An aspartate sits beside a proline in a loop of YhcN/YlaJ, a sporulation lipoprotein from the Bacillaceae, just beyond a helix that ends in basic residues. This meeting of acidic, nonpolar and basic surfaces is part of the site faced by the binder, an antibody Fv. All structures and binding effects here are computed, not measured, and may be mistaken.

The target sequence is: MKGFISGMIVLCLLAGCQNLTGATPDVKPMQLQENAIIIQDQADEAKKIVLSMEEVVEIKGVSDNDDNIYLAPRVKHFDRFRLKEIRKTGFDSVKKRYPDATVFLSTDQKIFMELEKLEKELKNRTISEQRLKKELKKLEDMMKG

The starting Fv is: VH: QVQLQESGPGLVKPSETLSLTCTVSGFSVSKSAWHWVRQAPGKGLEWLGVIREDGSTNYNTPFTSRLTISVDTSKNQFSLKLSSVTAADTAVYYCARFLTKDGGHWGQGTLVTVSS VL: EIVLTQSPDFQSVTPKEKVTITCRASQSILRYLHWYQQKPDQSPKLLIKHARLLLSGIPSRFSGSGSGTDFTLTINSLEAEDAATYYCQQKFEGIRTFGQGTKLEIK

Computed backbone of the complex, before any changes:
Amino acid sequence: MKGFISGMIVLCLLAGCQNLTGATPDVKPMQLQENAIIIQDQADEAKKIVLSMEEVVEIKGVSDNDDNIYLAPRVKHFDRFRLKEIRKTGFDSVKKRYPDATVFLSTDQKIFMELEKLEKELKNRTISEQRLKKELKKLEDMMKG
Amino acid sequence: QVQLQESGPGLVKPSETLSLTCTVSGFSVSKSAWHWVRQAPGKGLEWLGVIREDGSTNYNTPFTSRLTISVDTSKNQFSLKLSSVTAADTAVYYCARFLTKDGGHWGQGTLVTVSS
Amino acid sequence: EIVLTQSPDFQSVTPKEKVTITCRASQSILRYLHWYQQKPDQSPKLLIKHARLLLSGIPSRFSGSGSGTDFTLTINSLEAEDAATYYCQQKFEGIRTFGQGTKLEIK
């Protein structure tokens, strides 16, 4: 009993510690590569890049055919006083990979929810490129504001 | 509209430093990434490097020890310095902004000849 | 280092013919491939972005296809003004690479 419990506890703690030192492995970013008309390759990679930051627990994001990338990370409660720094680090990391992309990165929960809706519409192929551009323009205006 | 214009000496002696400036009109140099590309006479295009909004750079591997790209925000310019040049560095040099929306912007190119 | 190899290096073509230019990458670059046109004494001009997407203002006789390692630029009915050198370019990782170029001339 003691040996089995101790072994199970140690394995759980080690597994938990390893999982807690990085990104949340069960909350994977939605991958949209299957959308052949509206290219999502850049957003798919950018979401992985930003999610690799310790402060980021979840991310939503889309891209368009004009190399615009829209991202909304969700940040740990303890890191909310550092939001400007976190946004800058995320922005710079994506720009390092995609220097010529226009990157819009927001920690606002409204933007997160709107990007989540867009991800679902892109995955389900229920949004046209014209409608996507219109929605992204609205998000840009919200982000500058 | 956004316009790019290369400037600098057209003749550089071997072993010296090639120095070029790109003047940006109609857009802030601090709001984009900027590229240098060259083309030796009769040859193909060769990407040299990029400078980002935060001042960070990435250089094509053969040039990492000789190439410096920098920005002067007060003059709305970015610049290229290539040290220890040889005749192999003779080329037309282009500055560029790579945007896919409108096809991007290139300067007209400036020929730099490396000769004694 | 990602190497792009174009084929052919040179082609002499008759107007209204279909022209095909290939670009092969040394490793998968997904769809991060662009096609440029360069006329003598001019700066390069972007024709096709992301392997397949035609830029606004480019004639519909131009098209692109491919993903991964093998890419094709097609000019469906060649016009005299299409005489130029064509380059593929990759942007897969923060470094850009050009193919060696394909020169098209009119017979």

Binder residues are marked VH or VL, and unmarked residues belong to the target. Numbering runs sequentially along each chain and follows no antibody scheme. Each variant is compared with the parent, the best design up to that point.

At the start, VH faces Lys95, Lys96, Pro99 and Asp100, and its CDR-H3 reaches Asp66 and Asp67. VL covers Ile39, Asp41, Gln42 and Tyr98 and forms salt bridges with several of the site's aspartates.

The first variant combines VH A33F with VL G94E, and predicted binding is far weaker. In the parent, VH Ala33 of CDR-H1 rests against Pro99, while VL Gly94 of CDR-L3 grazes Lys96 and Arg97. The variant cannot be placed reliably on the target, so its contacts are unknown. A phenyl ring may be too large for the space beside Pro99, but its effect cannot be separated from that of replacing the glycine.

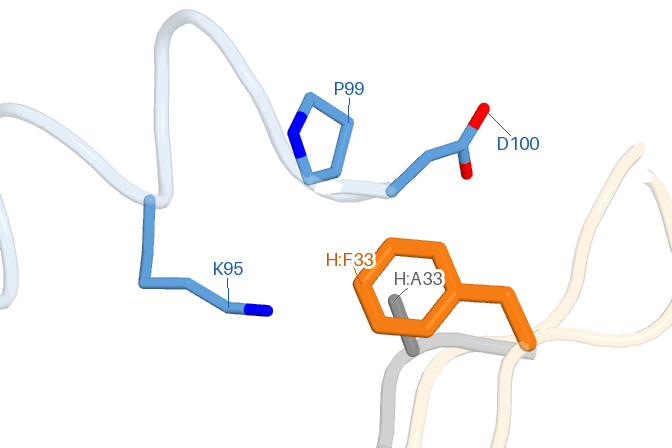
VH A33F is shown with Lys95, Pro99 and Asp100, with the old side chain gray, the new one orange and target residues blue. These views use one predicted model apiece and draw its polar contacts as dashes; the text counts only contacts that most of the models share.

With VL H50W/G94R, predicted binding is about the same, and the parent stays. In CDR-L2, VL Trp50 keeps the histidine's contact with Ile39 and adds Gln42, but gives up a hydrogen bond to Asp67. VL Arg94 lies against Lys96 and Arg97, bringing its positive charge close to the lysine's. The added packing may be offset by this repulsion and the lost bond.

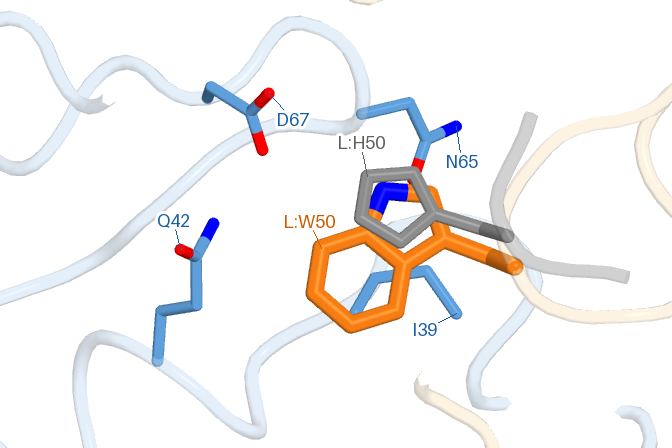
VL H50W is shown with Ile39, Gln42, Asn65 and Asp67.

VH R52L, in CDR-H2, makes predicted binding stronger and is carried forward. The arginine hydrogen-bonds to the backbone of Lys95 and Lys96 and lies against Lys96 and Pro99. Leucine forgoes those bonds and sits against Lys95 and Pro99. A compact nonpolar side chain plausibly suits the proline ring and the hydrocarbon stem of lysine, and it removes a positive charge from beside a basic patch.

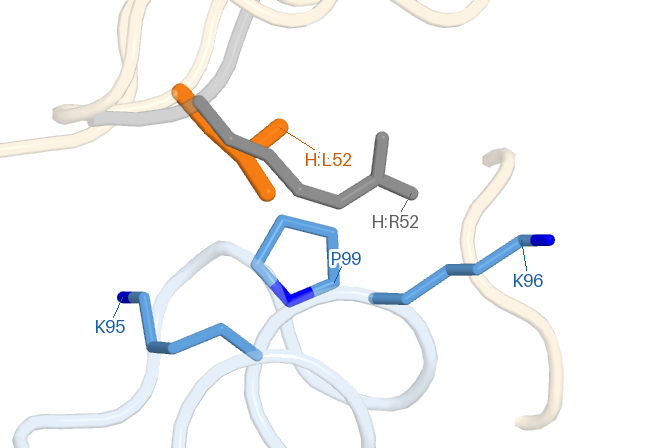
VH R52L is shown with Lys95, Lys96 and Pro99.

Pairing VH F98N with VL F92T leaves predicted binding far weaker. In the parent, VH Phe98 of CDR-H3 leans on Asp100, and the backbone of VL Phe92 in CDR-L3 hydrogen-bonds to Arg97. No dependable arrangement emerges for the variant. Exchanging both rings for small polar groups could remove packing or loosen the loops, but this pair does not show which substitution matters.

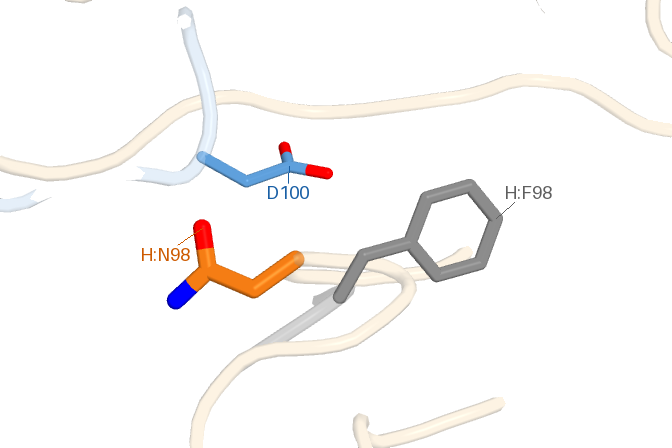
VH F98N is shown beside Asp100.

For VH A33Y with VL E93Y, predicted binding is much weaker than the parent's. VH Tyr33 trades the alanine's contact with Pro99 for contact with Asp100 and a hydrogen bond to its backbone. VL Tyr93 settles against Arg97, which the glutamate only brushes. Elsewhere, however, VH His35 loses its packing against Asp100, and VL Phe92 loses its backbone bond to Arg97. Both variants with an aromatic ring at VH position 33 fare badly, which suggests limited room there, although each carries a second substitution.

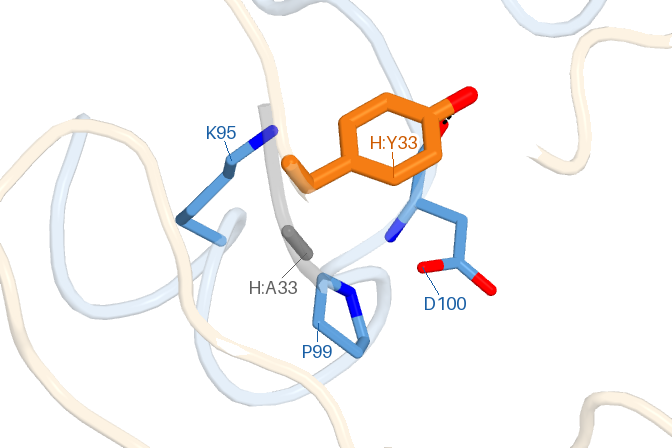
VH A33Y is shown with Lys95, Pro99 and Asp100.

VL R52L/K91R gives stronger predicted binding and becomes the parent. VL position 52 stays peripheral, exchanging a faint contact with Ile39 for one with Ala36. VL Lys91 forms a salt bridge with Asp67, whereas VL Arg91 merely skims Arg97. VL Tyr32 also loses a hydrogen bond to the Gln42 backbone. These contacts do not explain the gain, and neither substitution can be credited alone.

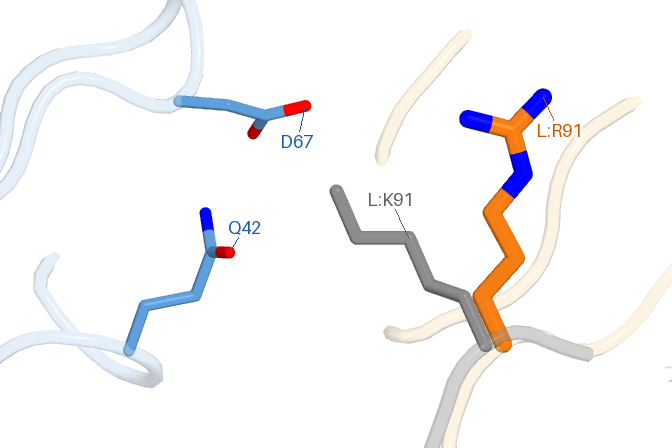
VL K91R is shown with Gln42 and Asp67.

After VH L52F, predicted binding is weaker, so the leucine stays. Both side chains rest on Pro99. Elsewhere, the framework residue VL Lys49 gains contact with Asn65, and VH Asp54 is no longer close to the like charge of Asp92. Neither change looks harmful, so the contacts leave the loss unexplained. The larger, stiffer ring may simply fit less well.

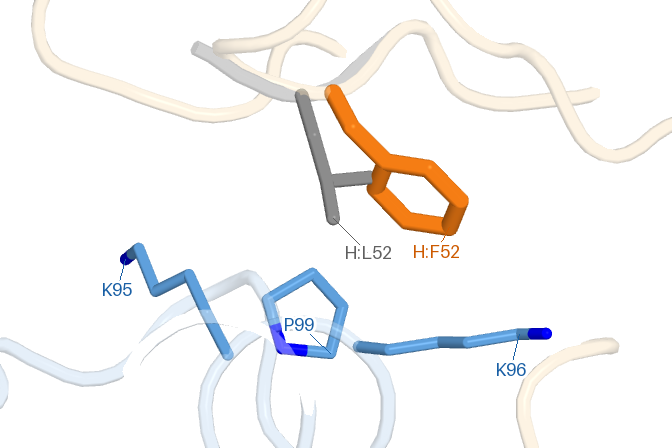
VH L52F is shown with Lys95, Lys96 and Pro99.

The variant VH H35K/K101R has far weaker predicted binding. VH His35 lies against Asp100 and hydrogen-bonds to it, while the lysine finds no lasting partner. VH Lys101 rests on Asp66, while the arginine hardly reaches Asp66 or Asp67. The whole Fv shifts: VH Phe98 now meets Pro99 and VL His50 gains contacts with Ile39 and Asp41, but VH Ala33 leaves Pro99 and VH Glu53 loses its salt bridge with Lys95. Either substitution could be responsible. Placing a positive charge near an aspartate does not ensure a salt bridge, because the geometry must also fit.

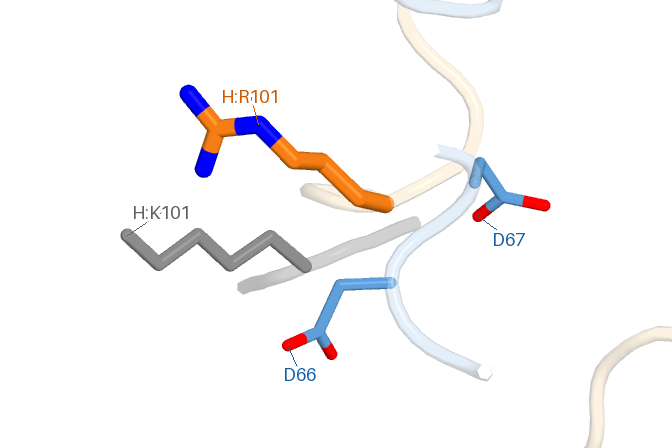
VH K101R is shown with Asp66 and Asp67, with the old binder superimposed on the new pose.

VH L52P leaves predicted binding essentially unchanged and is not kept. The proline makes only glancing contact with Pro99, and VH Phe98 comes away from Asp100. The changes at VL Lys49 and VH Asp54 seen with VH L52F recur. Since leucine and proline do comparably while arginine and phenylalanine do worse, modest size may matter more at VH position 52 than close packing.

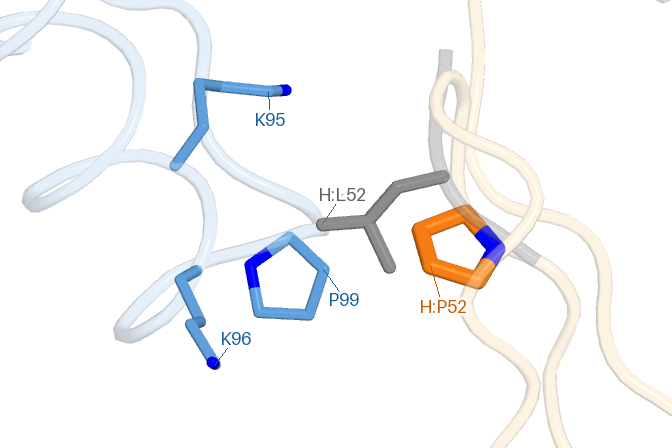
VH L52P is shown with Lys95, Lys96 and Pro99.

Next door, VH E53S yields about the same predicted binding, and the parent stands. The shorter serine gives up the salt bridge and scarcely reaches Lys95. Once more VL Lys49 gains Asn65 and VH Asp54 parts from Asp92. These changes may compensate, or the bridge may be worth little, as is common when water competes for both charges.

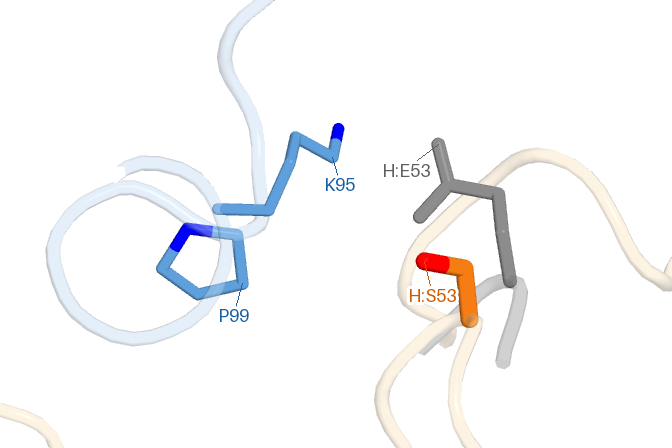
VH E53S is shown with Lys95 and Pro99.

When VH L99K is combined with VL Y32L, predicted binding is stronger, and both pass into the parent. VH Leu99 only brushes Asp100, but the lysine hydrogen-bonds to the Asp100 backbone and to Thr102. In CDR-L1, VL Leu32 retains the tyrosine's packing against Asp41, Gln42 and Tyr98 while dropping its hydrogen bonds to Tyr98 and the Asp41 backbone. In addition, VH Val50 now meets Pro99, and VL Leu30 meets Asp41 and Glu45. The gain could come from the lysine's long polar reach, from closer seating around the smaller leucine, or from both.

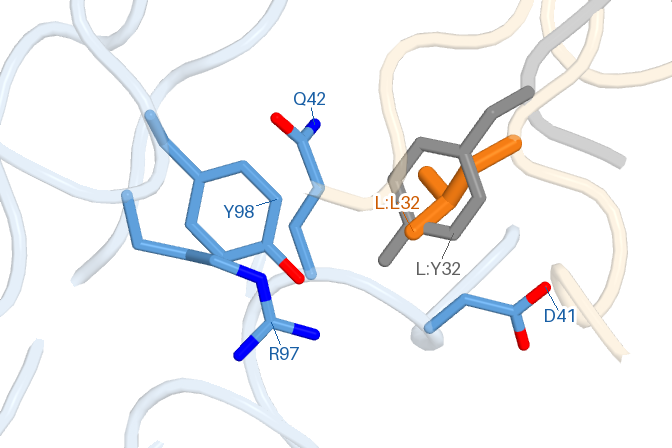
VL Y32L is shown with Asp41, Gln42, Arg97 and Tyr98.

VH N58Q makes no clear difference to predicted binding. In the current parent, VH Asn58 of CDR-H2 lies against Lys96 and hydrogen-bonds to both its backbone and its side chain. Glutamine, longer by a methylene, keeps only the backbone bond, so the other contacts appear dispensable. The asparagine stays.

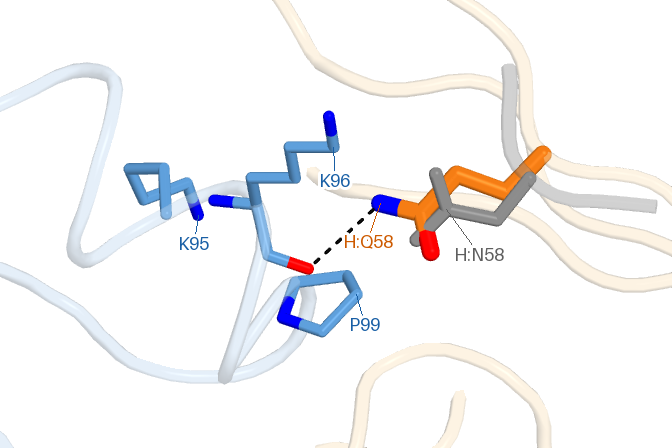
VH N58Q is shown with Lys95, Lys96 and Pro99.

With VH N58T at the same position, predicted binding is again level with the parent's, which is retained. Threonine makes only slight contact with Lys96 and lacks even the backbone bond. Together these variants suggest that the asparagine's bonds add little, perhaps because they replace equally good bonds to water.

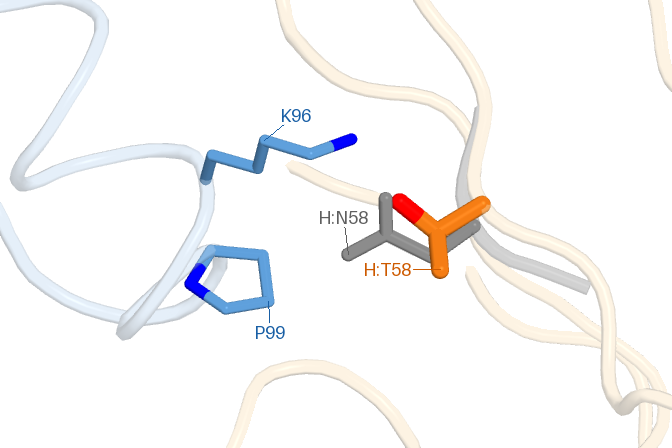
VH N58T is shown with Lys96 and Pro99.

VL H50L/R96K has about the same predicted binding and is not carried forward. VL Leu50 keeps the contact with Ile39 and adds Asn65, and VL Leu52 also comes against Ile39. In CDR-L3, the salt bridge from VL Arg96 to Asp100 disappears, and the lysine instead bonds to the Arg97 backbone and lies along Pro99. The new contacts may balance the lost bridge.

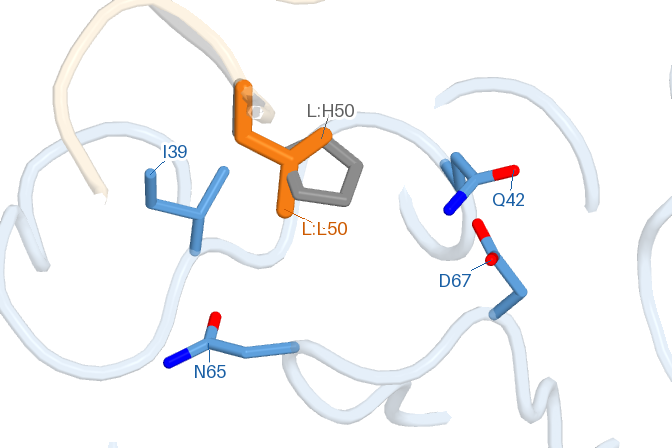
VL H50L is shown with Ile39, Gln42, Asn65 and Asp67.

VH F98N on its own leaves predicted binding about where it is, and the parent is kept. The asparagine has only marginal contact with Asp100, so the ring's packing seems unnecessary here. This points to VL F92T, or the combination, as the cause of the earlier large loss. The inference is tentative because the parent has changed in between.

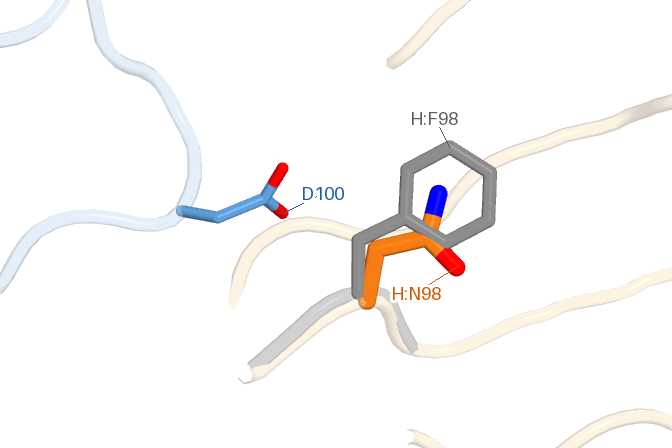
VH F98N is shown with Asp100.

The best design overall carries VH R52L/L99K and VL Y32L/R52L/K91R. Its predicted binding is far stronger than the starting Fv's, and its interface is modelled with confidence.

Its sequence is: VH: QVQLQESGPGLVKPSETLSLTCTVSGFSVSKSAWHWVRQAPGKGLEWLGVILEDGSTNYNTPFTSRLTISVDTSKNQFSLKLSSVTAADTAVYYCARFKTKDGGHWGQGTLVTVSS VL: EIVLTQSPDFQSVTPKEKVTITCRASQSILRLLHWYQQKPDQSPKLLIKHALLLLSGIPSRFSGSGSGTDFTLTINSLEAEDAATYYCQQRFEGIRTFGQGTKLEIK

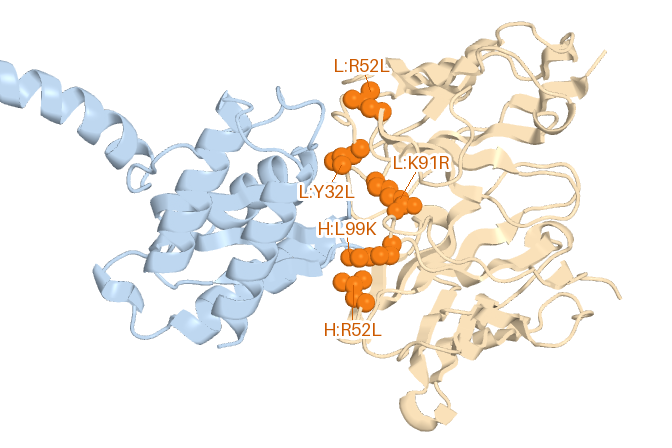
The whole final complex is shown with the target pale blue, the binder pale orange and the side chains that differ from the start as orange spheres.

Against this target, the predictions favor small or medium nonpolar side chains around Pro99, as supplied by VH Ala33, VH Val50 and VH Leu52. The last of these is the only gain traced to a single substitution. Around Asp100, the favored design offers hydrogen-bond donors, VH His35 and VH Lys99, with the lysine also reaching Thr102. Across the site, VL Leu30 and VL Leu32 cover the patch around Asp41, and VL Phe92 lies against Glu45 and Arg97. VL Arg31, VL Lys49 and VH Thr100 pair with Asp41, Asp66 and Asp67 respectively, though no variant tests them. VL Leu52 and VL Arg91 are favored as a pair, for reasons the contacts do not reveal.

The predictions tolerate the single substitutions tried at VH positions 53, 58 and 98, even when a salt bridge or hydrogen bond is lost. They argue against arginine or phenylalanine at VH position 52. On the less certain evidence of paired substitutions, they also argue against an aromatic ring at VH position 33, lysine at VH position 35 together with arginine at VH position 101, and threonine in place of VL Phe92.